The target is a bacterial DUF2283 domain-containing protein.

Target sequence: MKVHYDEEIDALYLKLGDLEPDGVIEIEEGVNIDTTNDGKLTGIEILNASKKIDINTILSYTIELDQGILKNKIA

Starting antibody Fv, with VH and VL each numbered sequentially: VH: QVQLVQSGAEVKKPGASVKVSCKASGYTFTDFYMNWMRQAPGQGLEWMGWIRASDGETKYADKFQGRVTFTLDTSISTAYMELSRLRSDDTAVYYCARNGEYSFVLAYWGQGTLVTVSS VL: DVVMTQSPLSLPVTLGQPASISCRSSQSRLPGGHVIIVHWYLQKPGQSPQLLIYKNYALISGVPDRFSGSGSGTDFTLKISRVEAEDVGVYYCMQDFQRSYTFGQGTKLEIK

Co-folded model of the target and the binder:
């Protein structure tokens, strides 16, 4: 997953894989999902992002794993 | 600073061909599509098609299928549009435009190239 | 094909007054459950088109906040709250579903 913030238009984009979208599904004003014609998710776009989400969410994130998942992967 | 610089104006006779160039700078040429539009005098904008710079895949609008060809020279970051069997109603300003970073909006436009077709 | 229809085609406006430009799509149902998304361009006299409004309502950097975009479904609108002399030109809406672009006919905005 690649995360990109465009300061010029205040748009946050989450690129979900290498597939190119065919179109857009609008969840709500300024919250868009890019999909292929057969329904695969290719990206999420948040317009006016600084007004919709905490800027710290854009700057950092934490990966949290279930302990059971962690034990299986380490083994 | 993305910049698209097109070749100069051309005067052609009916039945000839014209080839317009669009030289790109300020970005990685092979990461984007190049679109072509035209605008007849006093008329609106009309999309002609695109070429994907990474692999040369093309899509042509139905109206131009069979008469237009898009090509690339990636070594000089340049796209070309060739329109054949010209008619007087092909007289127009021809534009190239690049898509956005994460969208297919036509974000950056060349200055336009006037092609005049007259007998 | 998705056809975009603009109204009015000619828009004379008194300086300082509001302006409204409408754009309507021929289809509301697209394959895959997708929606029509519209961008707005201004072509000033003698210039190339310039992108003003991204995806219905998001203003491009440097565009004055007296411009606004709205709409969904088949009906989309560009508004100018107070027209200034620099706003003269031809306004186009454009949709980009499946990277197959269609423009409205254009709306010529003039100061009367």
């Amino acid at each position: 997953m690649k995360v990109h913030y465009d300061e010029e238009i205040d748009a946050l984009y989450l690129k979900l894989g290498d597939l190119e979208p065919d179109g857009v599904i609008e969840i709500e004003e300024g919250v868009n999902i890019d999909t292929t014609n057969d329904g695969k998710l290719t990206g999420i776009e948040i317009l006016n992002a600084s007004k919709k989400i905490d800027i710290n969410t854009i700057l950092s994130y934490t990966i949290e794993l279930d302990q059971g998942i962690l034990k299986n992967k380490i083994a | 600073q993305v910049q698209l610089v097109q070749s100069g104006a051309e005067v052609k006779k009916p039945g000839a061909s014209v080839k317009v160039s669009c030289k790109a700078s300020g970005y990685t040429f092979t990461d984007f599509y190049m679109n072509w539009m035209r605008q007849a005098p006093g008329q609106g904008l009309e999309w002609m098609g695109w070429i994907r710079a990474s692999d040369g895949e093309t899509k042509y609008a139905d109206k131009f299928q069979g008469r237009v060809t898009f090509t690339l020279d990636t070594s000089i970051s340049t796209a070309y549009m060739e329109l054949s069997r010209l008619r007087s109603d092909d007289t127009a300003v021809y534009y190239c435009a690049r898509n956005g970073e994460y969208s297919f909006v036509l974000a950056y436009w060349g200055q336009g190239t006037l092609v005049t077709v007259s007998s | 094909d998705v056809v975009m229809t603009q109204s009015p085609l000619s828009l004379p406006v008194t300086l300082g007054q509001p302006a409204s430009i409408s754009c309507r799509s021929s289809q509301s149902r697209l394959p895959g459950g997708h929606v029509i998304i519209v961008h707005w361009y201004l072509q000033k006299p003698g210039q190339s088109p310039q992108l003003l409004i991204y995806k219905n309502y998001a203003l491009i950097s440097g565009v004055p906040d007296r411009f606004s975009g709205s709409g969904s479904g088949t009906d989309f609108t560009l508004k100018i709250s107070r027209v200034e002399a620099e706003d003269v030109g031809v306004y186009y809406c454009m949709q980009d579903f499946q990277r197959s672009y269609t423009f409205g006919q254009g709306t010529k905005l003039e100061i009367k």

All binding outcomes here are judged from the interfaces of computed structures, and nothing is measured.

Against the target, the VH Phe32Tyr variant is predicted to perform on a par with its parent, the starting design. This CDR-H1 residue makes no steady contact with the target as either Phe or Tyr, so the added hydroxyl appears to have no partner there. VH Phe32 stays.

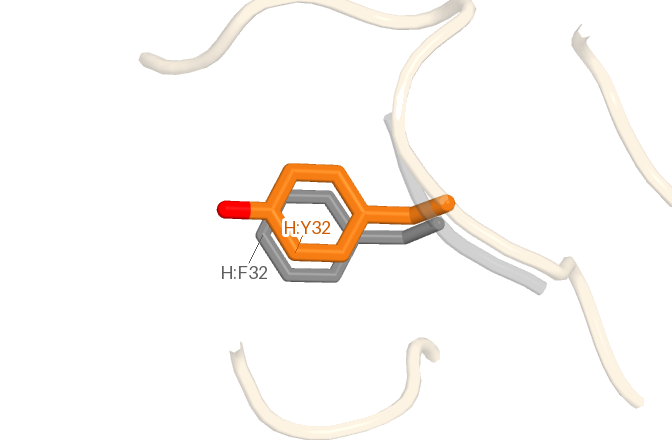
VH Phe32Tyr, with the old side chain gray and the new one orange; target residues, blue in close-ups, are too distant to be drawn here. In every panel, a dashed line is a polar contact in that particular model; only those that persist from model to model count as bonds in the text.

The expected consequence of VL Gln98Arg is preserved binding. In CDR-L3, both residues lie against target Asp22, share a backbone hydrogen bond with it, and hydrogen-bond to target Asn37. Arg also rests against Asn37, but neither this contact nor the positive charge brings an evident gain. The parent is unchanged.

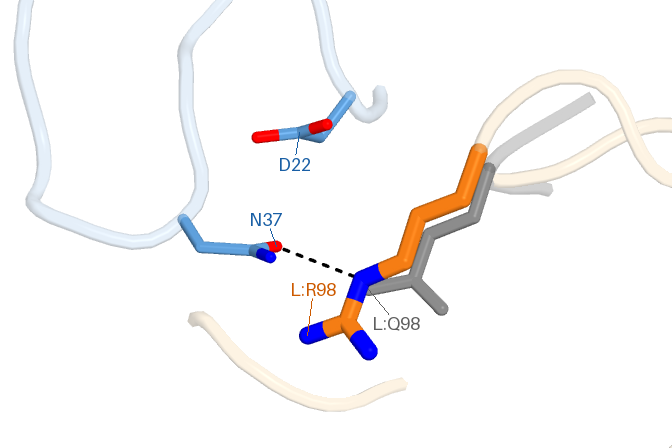
VL Gln98Arg beside target Asp22 and Asn37.

For VL Tyr57Leu, predicted affinity shows a large improvement over the parent. In CDR-L2, Tyr lies against target Glu29, Gly30 and Leu47 and hydrogen-bonds to the Gly30 backbone. Leu keeps only the Glu29 and Leu47 contacts. Elsewhere, VL His34 gains contact with target Asp22, while VH Arg52 loses its salt bridge to target Glu20, VL Phe97 leaves target Gly23, and VL Gln98 loses its backbone hydrogen bond to Asp22.

A compact aliphatic side chain may fit Leu47 and the methylene groups of Glu29 better than a ring does, although the contacts alone do not explain so large a gain. This variant becomes the parent.

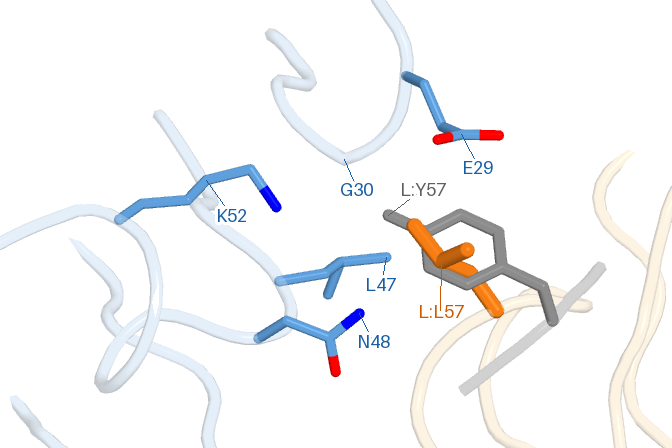
VL Tyr57Leu among target Glu29, Gly30, Leu47, Asn48 and Lys52.

Per the model, VH Tyr102Trp probably lowers affinity for the target. This CDR-H3 Tyr sits against target His4, Tyr13 and Lys15, all on strands. Trp keeps these neighbours, reaches target Lys2 and hydrogen-bonds to His4, while VL Gln98 gains contact with target Asp22. Added contacts do not account for a decline, though the bulkier indole may fit this surface less comfortably. VH Tyr102 stays.

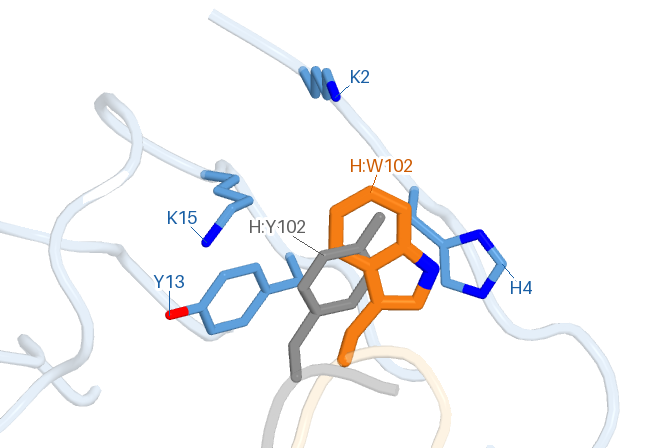
VH Tyr102Trp with target Lys2, His4, Tyr13 and Lys15.

The VL Ser61Gly variant is modelled to be as good a binder as the parent. In CDR-L2, Ser touches target Glu8 and makes a backbone-to-backbone hydrogen bond with it. Gly gives up the packing but keeps the bond, which suggests that the side chain contributes little. The mutation is not carried forward.

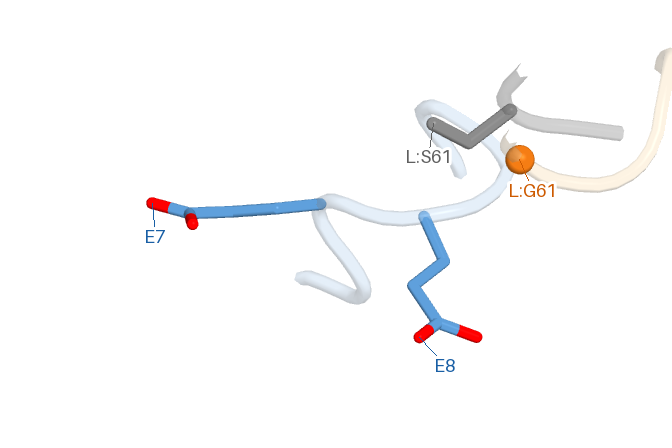
VL Ser61Gly next to target Glu7 and Glu8.

Against the target, the VL Leu57Ser form is predicted to perform far worse than the parent. Leu lies against target Glu29 and Leu47, whereas Ser holds no steady contact. VH Tyr102 also loses target Lys15, and VL His34 loses target Asp22. New contacts from VH Arg52 and VH Phe104 to target Glu20, and from VL Phe97 to target Gly23, do not compensate. Ser is probably too short and polar to cover the nonpolar patch, and Leu stays.

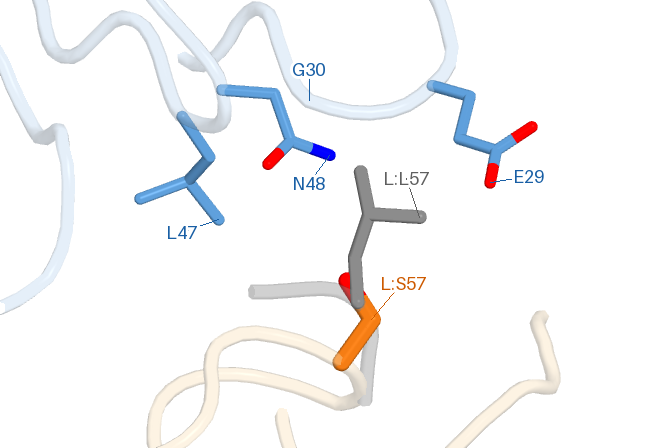
VL Leu57Ser with target Glu29, Gly30, Leu47 and Asn48.

The computed consequence of VL Val35Thr is strengthened binding. This CDR-L1 Val meets the target only through a backbone hydrogen bond to Val24. Thr keeps that bond, settles against target Ile25 and Glu26, and hydrogen-bonds to the Glu26 backbone. Thr has nearly the shape of Val, so it plausibly preserves the backbone pairing while its hydroxyl adds a hold on the same target strand. This variant becomes the parent.

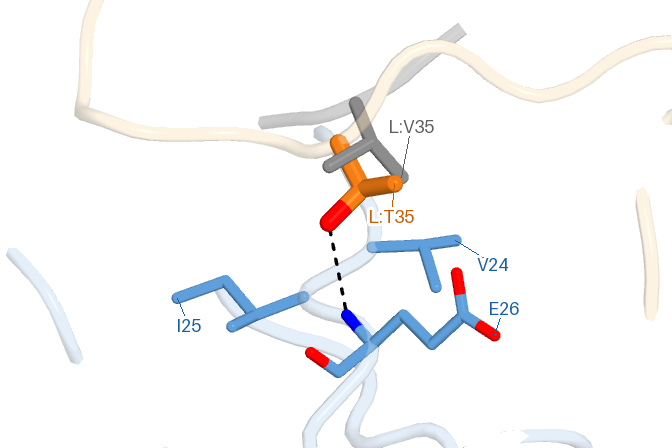
VL Val35Thr alongside target Val24, Ile25 and Glu26.

For VH Tyr102Glu, predicted affinity declines from that of the parent. Glu still touches target His4 and Tyr13 but loses target Lys15, despite their opposite charges. VH Glu101 gains contact with His4, and VH Arg52 forms a salt bridge with target Glu20. Taken with the Trp result, this suggests that the site prefers an aromatic ring of moderate size. The parent keeps Tyr.

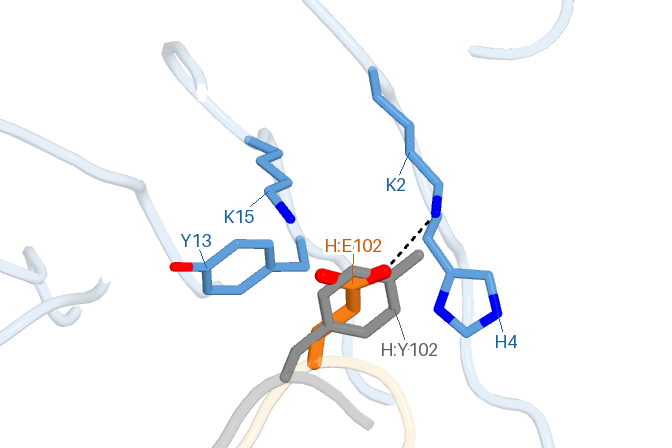
VH Tyr102Glu with target Lys2, His4, Tyr13 and Lys15.

Per the model, VH Ser103Asn probably does not alter affinity for the target. Although this CDR-H3 position lies between two contacting residues, VH Tyr102 and VH Phe104, neither Ser nor Asn engages the target consistently. Ser stays.

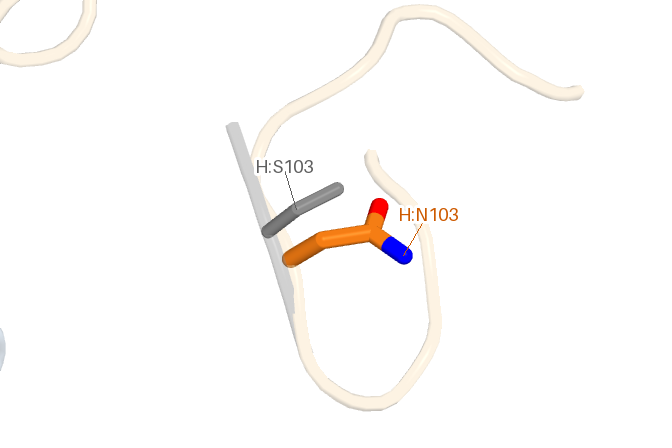
VH Ser103Asn, with no target residue near enough to be drawn.

The VH Tyr33His variant is expected to bind the target as well as the parent does. In CDR-H1, Tyr rests against target Glu20 and hydrogen-bonds to it. His makes no lasting contact, and VL Gln98 also loses its hydrogen bond to target Asn37. These polar contacts seem to be worth little, perhaps because water can replace them. The mutation is not kept.

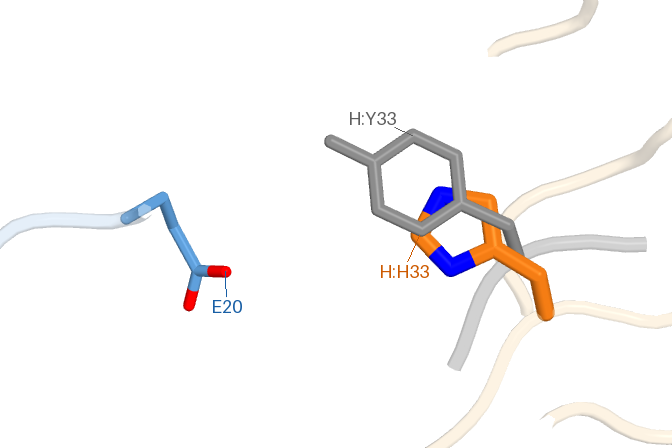
VH Tyr33His near target Glu20.

Against the target, VL Leu57Ser, now in the parent carrying VL Thr35, is predicted to perform worse than that parent. The contacts with target Glu29 and Leu47 disappear again. Neighbouring VL Ala58 comes against Leu47, but its methyl group appears a poor substitute for the Leu side chain. Leu stays.

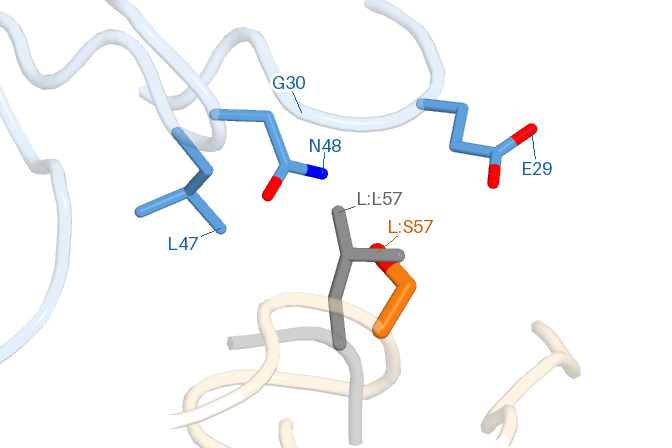
VL Leu57Ser beside target Glu29, Gly30, Leu47 and Asn48.

The modelled consequence of VL Ser61Leu is preserved binding. In this parent, Ser simply lies against target Glu8. Leu does the same and also shows the backbone hydrogen bond to Glu8, but its larger nonpolar side chain finds no new partner. The parent is unchanged.

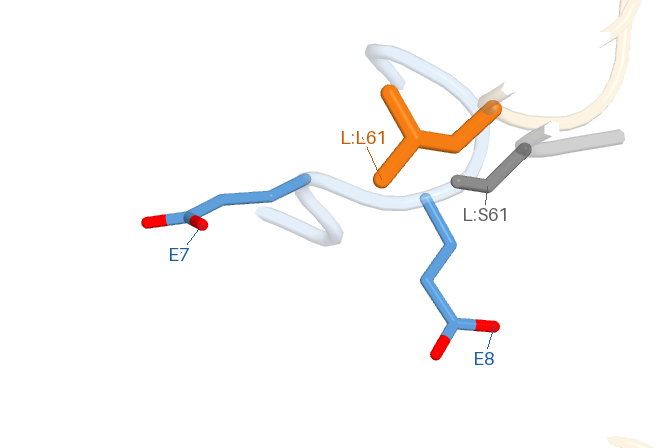
VL Ser61Leu next to target Glu7 and Glu8.

For VL Ser61Phe, predicted affinity shows no departure from the parent. Like Leu, Phe keeps the contact that Ser makes with target Glu8 and adds the backbone hydrogen bond. With Gly, Ser, Leu and Phe all faring alike, side-chain size seems to matter little beside this target loop. Ser stays.

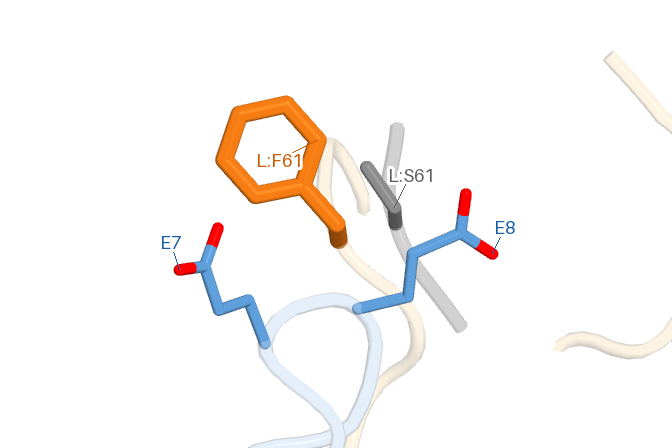
VL Ser61Phe next to target Glu7 and Glu8.

Per the model, VH Ala107Arg probably boosts affinity for the target. Ala at this CDR-H3 position has no steady target contact. Arg forms salt bridges with target Asp6 and Glu8 and lies against target Ile9. Elsewhere, VH Glu101 gains contact with target His4, and VL Lys55 loses its packing against target Glu45 but keeps the salt bridge. The gain likely comes from a side chain long enough to bring positive charge to an acidic patch that Ala cannot reach. This variant becomes the parent.

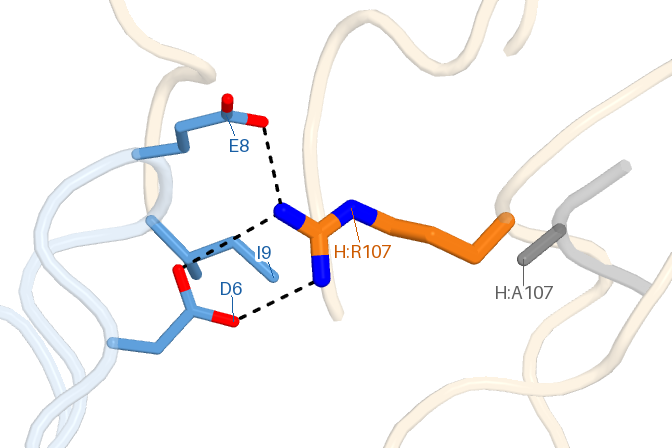
VH Ala107Arg with target Asp6, Glu8 and Ile9.

The VL Ala58Thr variant is computed to be a worse binder than the parent. In CDR-L2, Ala only grazes target Ile9, Leu47 and Asn48. Thr makes firmer contact with Ile9, but VH Arg107 loses Ile9, VL Lys55 shifts its packing from Leu47 to target Glu45, and VH Glu101 leaves target His4. VL His34 gains a hydrogen bond to the backbone of target Thr35, and VL Phe97 meets target Asp22, without making up the loss. The branched side chain may crowd its neighbours around Ile9. Ala stays.

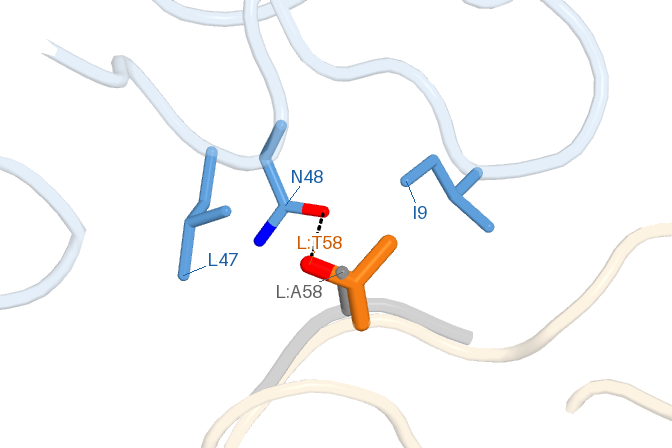
VL Ala58Thr among target Ile9, Leu47 and Asn48.

Against the target, VL Leu57Ser, this time alongside VH Arg107, is predicted to perform worse than the parent. Ser merely brushes target Glu29 and loses target Leu47, which VL Ala58 again picks up. Among other shifts, VH Arg107 loses its salt bridge to target Asp6 and its contact with target Ile9. A decline in each background supports a need for nonpolar bulk at VL position 57. Leu stays.

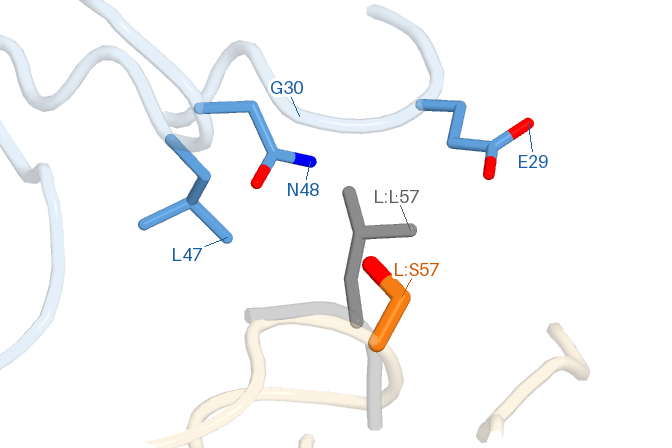
VL Leu57Ser near target Glu29, Gly30, Leu47 and Asn48.

The predicted consequence of VL Ile60Asn is weakened binding. Both residues at this CDR-L2 position touch target Ile9, but Asn sets a polar amide against a hydrocarbon side chain. The surroundings shift as they do with VL Ala58Thr, including VH Arg107 leaving Ile9 and VL Lys55 leaving target Leu47. Poorer hydrophobic cover of Ile9 is a plausible cause, and the parent keeps Ile.

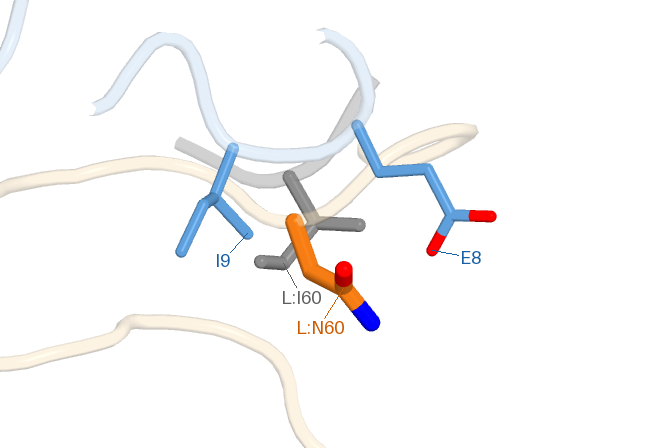
VL Ile60Asn beside target Glu8 and Ile9.

The best design overall carries VL Tyr57Leu, VL Val35Thr and VH Ala107Arg. It is predicted to bind far better than the starting design, and its interface is modelled with confidence.

Final sequence: VH: QVQLVQSGAEVKKPGASVKVSCKASGYTFTDFYMNWMRQAPGQGLEWMGWIRASDGETKYADKFQGRVTFTLDTSISTAYMELSRLRSDDTAVYYCARNGEYSFVLRYWGQGTLVTVSS VL: DVVMTQSPLSLPVTLGQPASISCRSSQSRLPGGHTIIVHWYLQKPGQSPQLLIYKNLALISGVPDRFSGSGSGTDFTLKISRVEAEDVGVYYCMQDFQRSYTFGQGTKLEIK

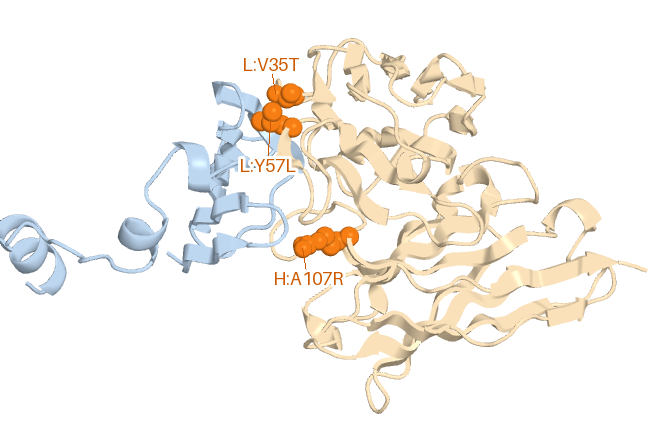
The whole final complex, with the target pale blue, the binder pale orange and the side chains that differ from the start as orange spheres.

For this target, the predictions favor well-fitted nonpolar cover of its Ile9 and Leu47. That means Leu rather than Tyr or Ser at VL position 57, hydrophobic Ile at VL 60 and small Ala at VL 58. They also favor a long, positive Arg at VH 107 facing target Asp6 and Glu8, a Thr at VL 35 that hydrogen-bonds to the target strand at Val24 and Glu26, and a Tyr at VH 102 against target His4, Tyr13 and Lys15.

Other contacts complete the modelled interface but are untested by mutation. VL Tyr54 and VL Lys55 engage target Glu45 and Leu47, VL His34 and VL Ile37 meet target Val24, and VH Phe104 and VL Arg99 meet target Glu20 and Pro21.

The substitutions tried at VH 32, 33 and 103 and at VL 61 and 98 make little predicted difference. The predictions disfavor polar replacements at VL 57, 58 and 60, and either a larger ring or an acid at VH 102. Overall, they favor side chains that match the size and chemistry of the target surface over those that merely add contacts.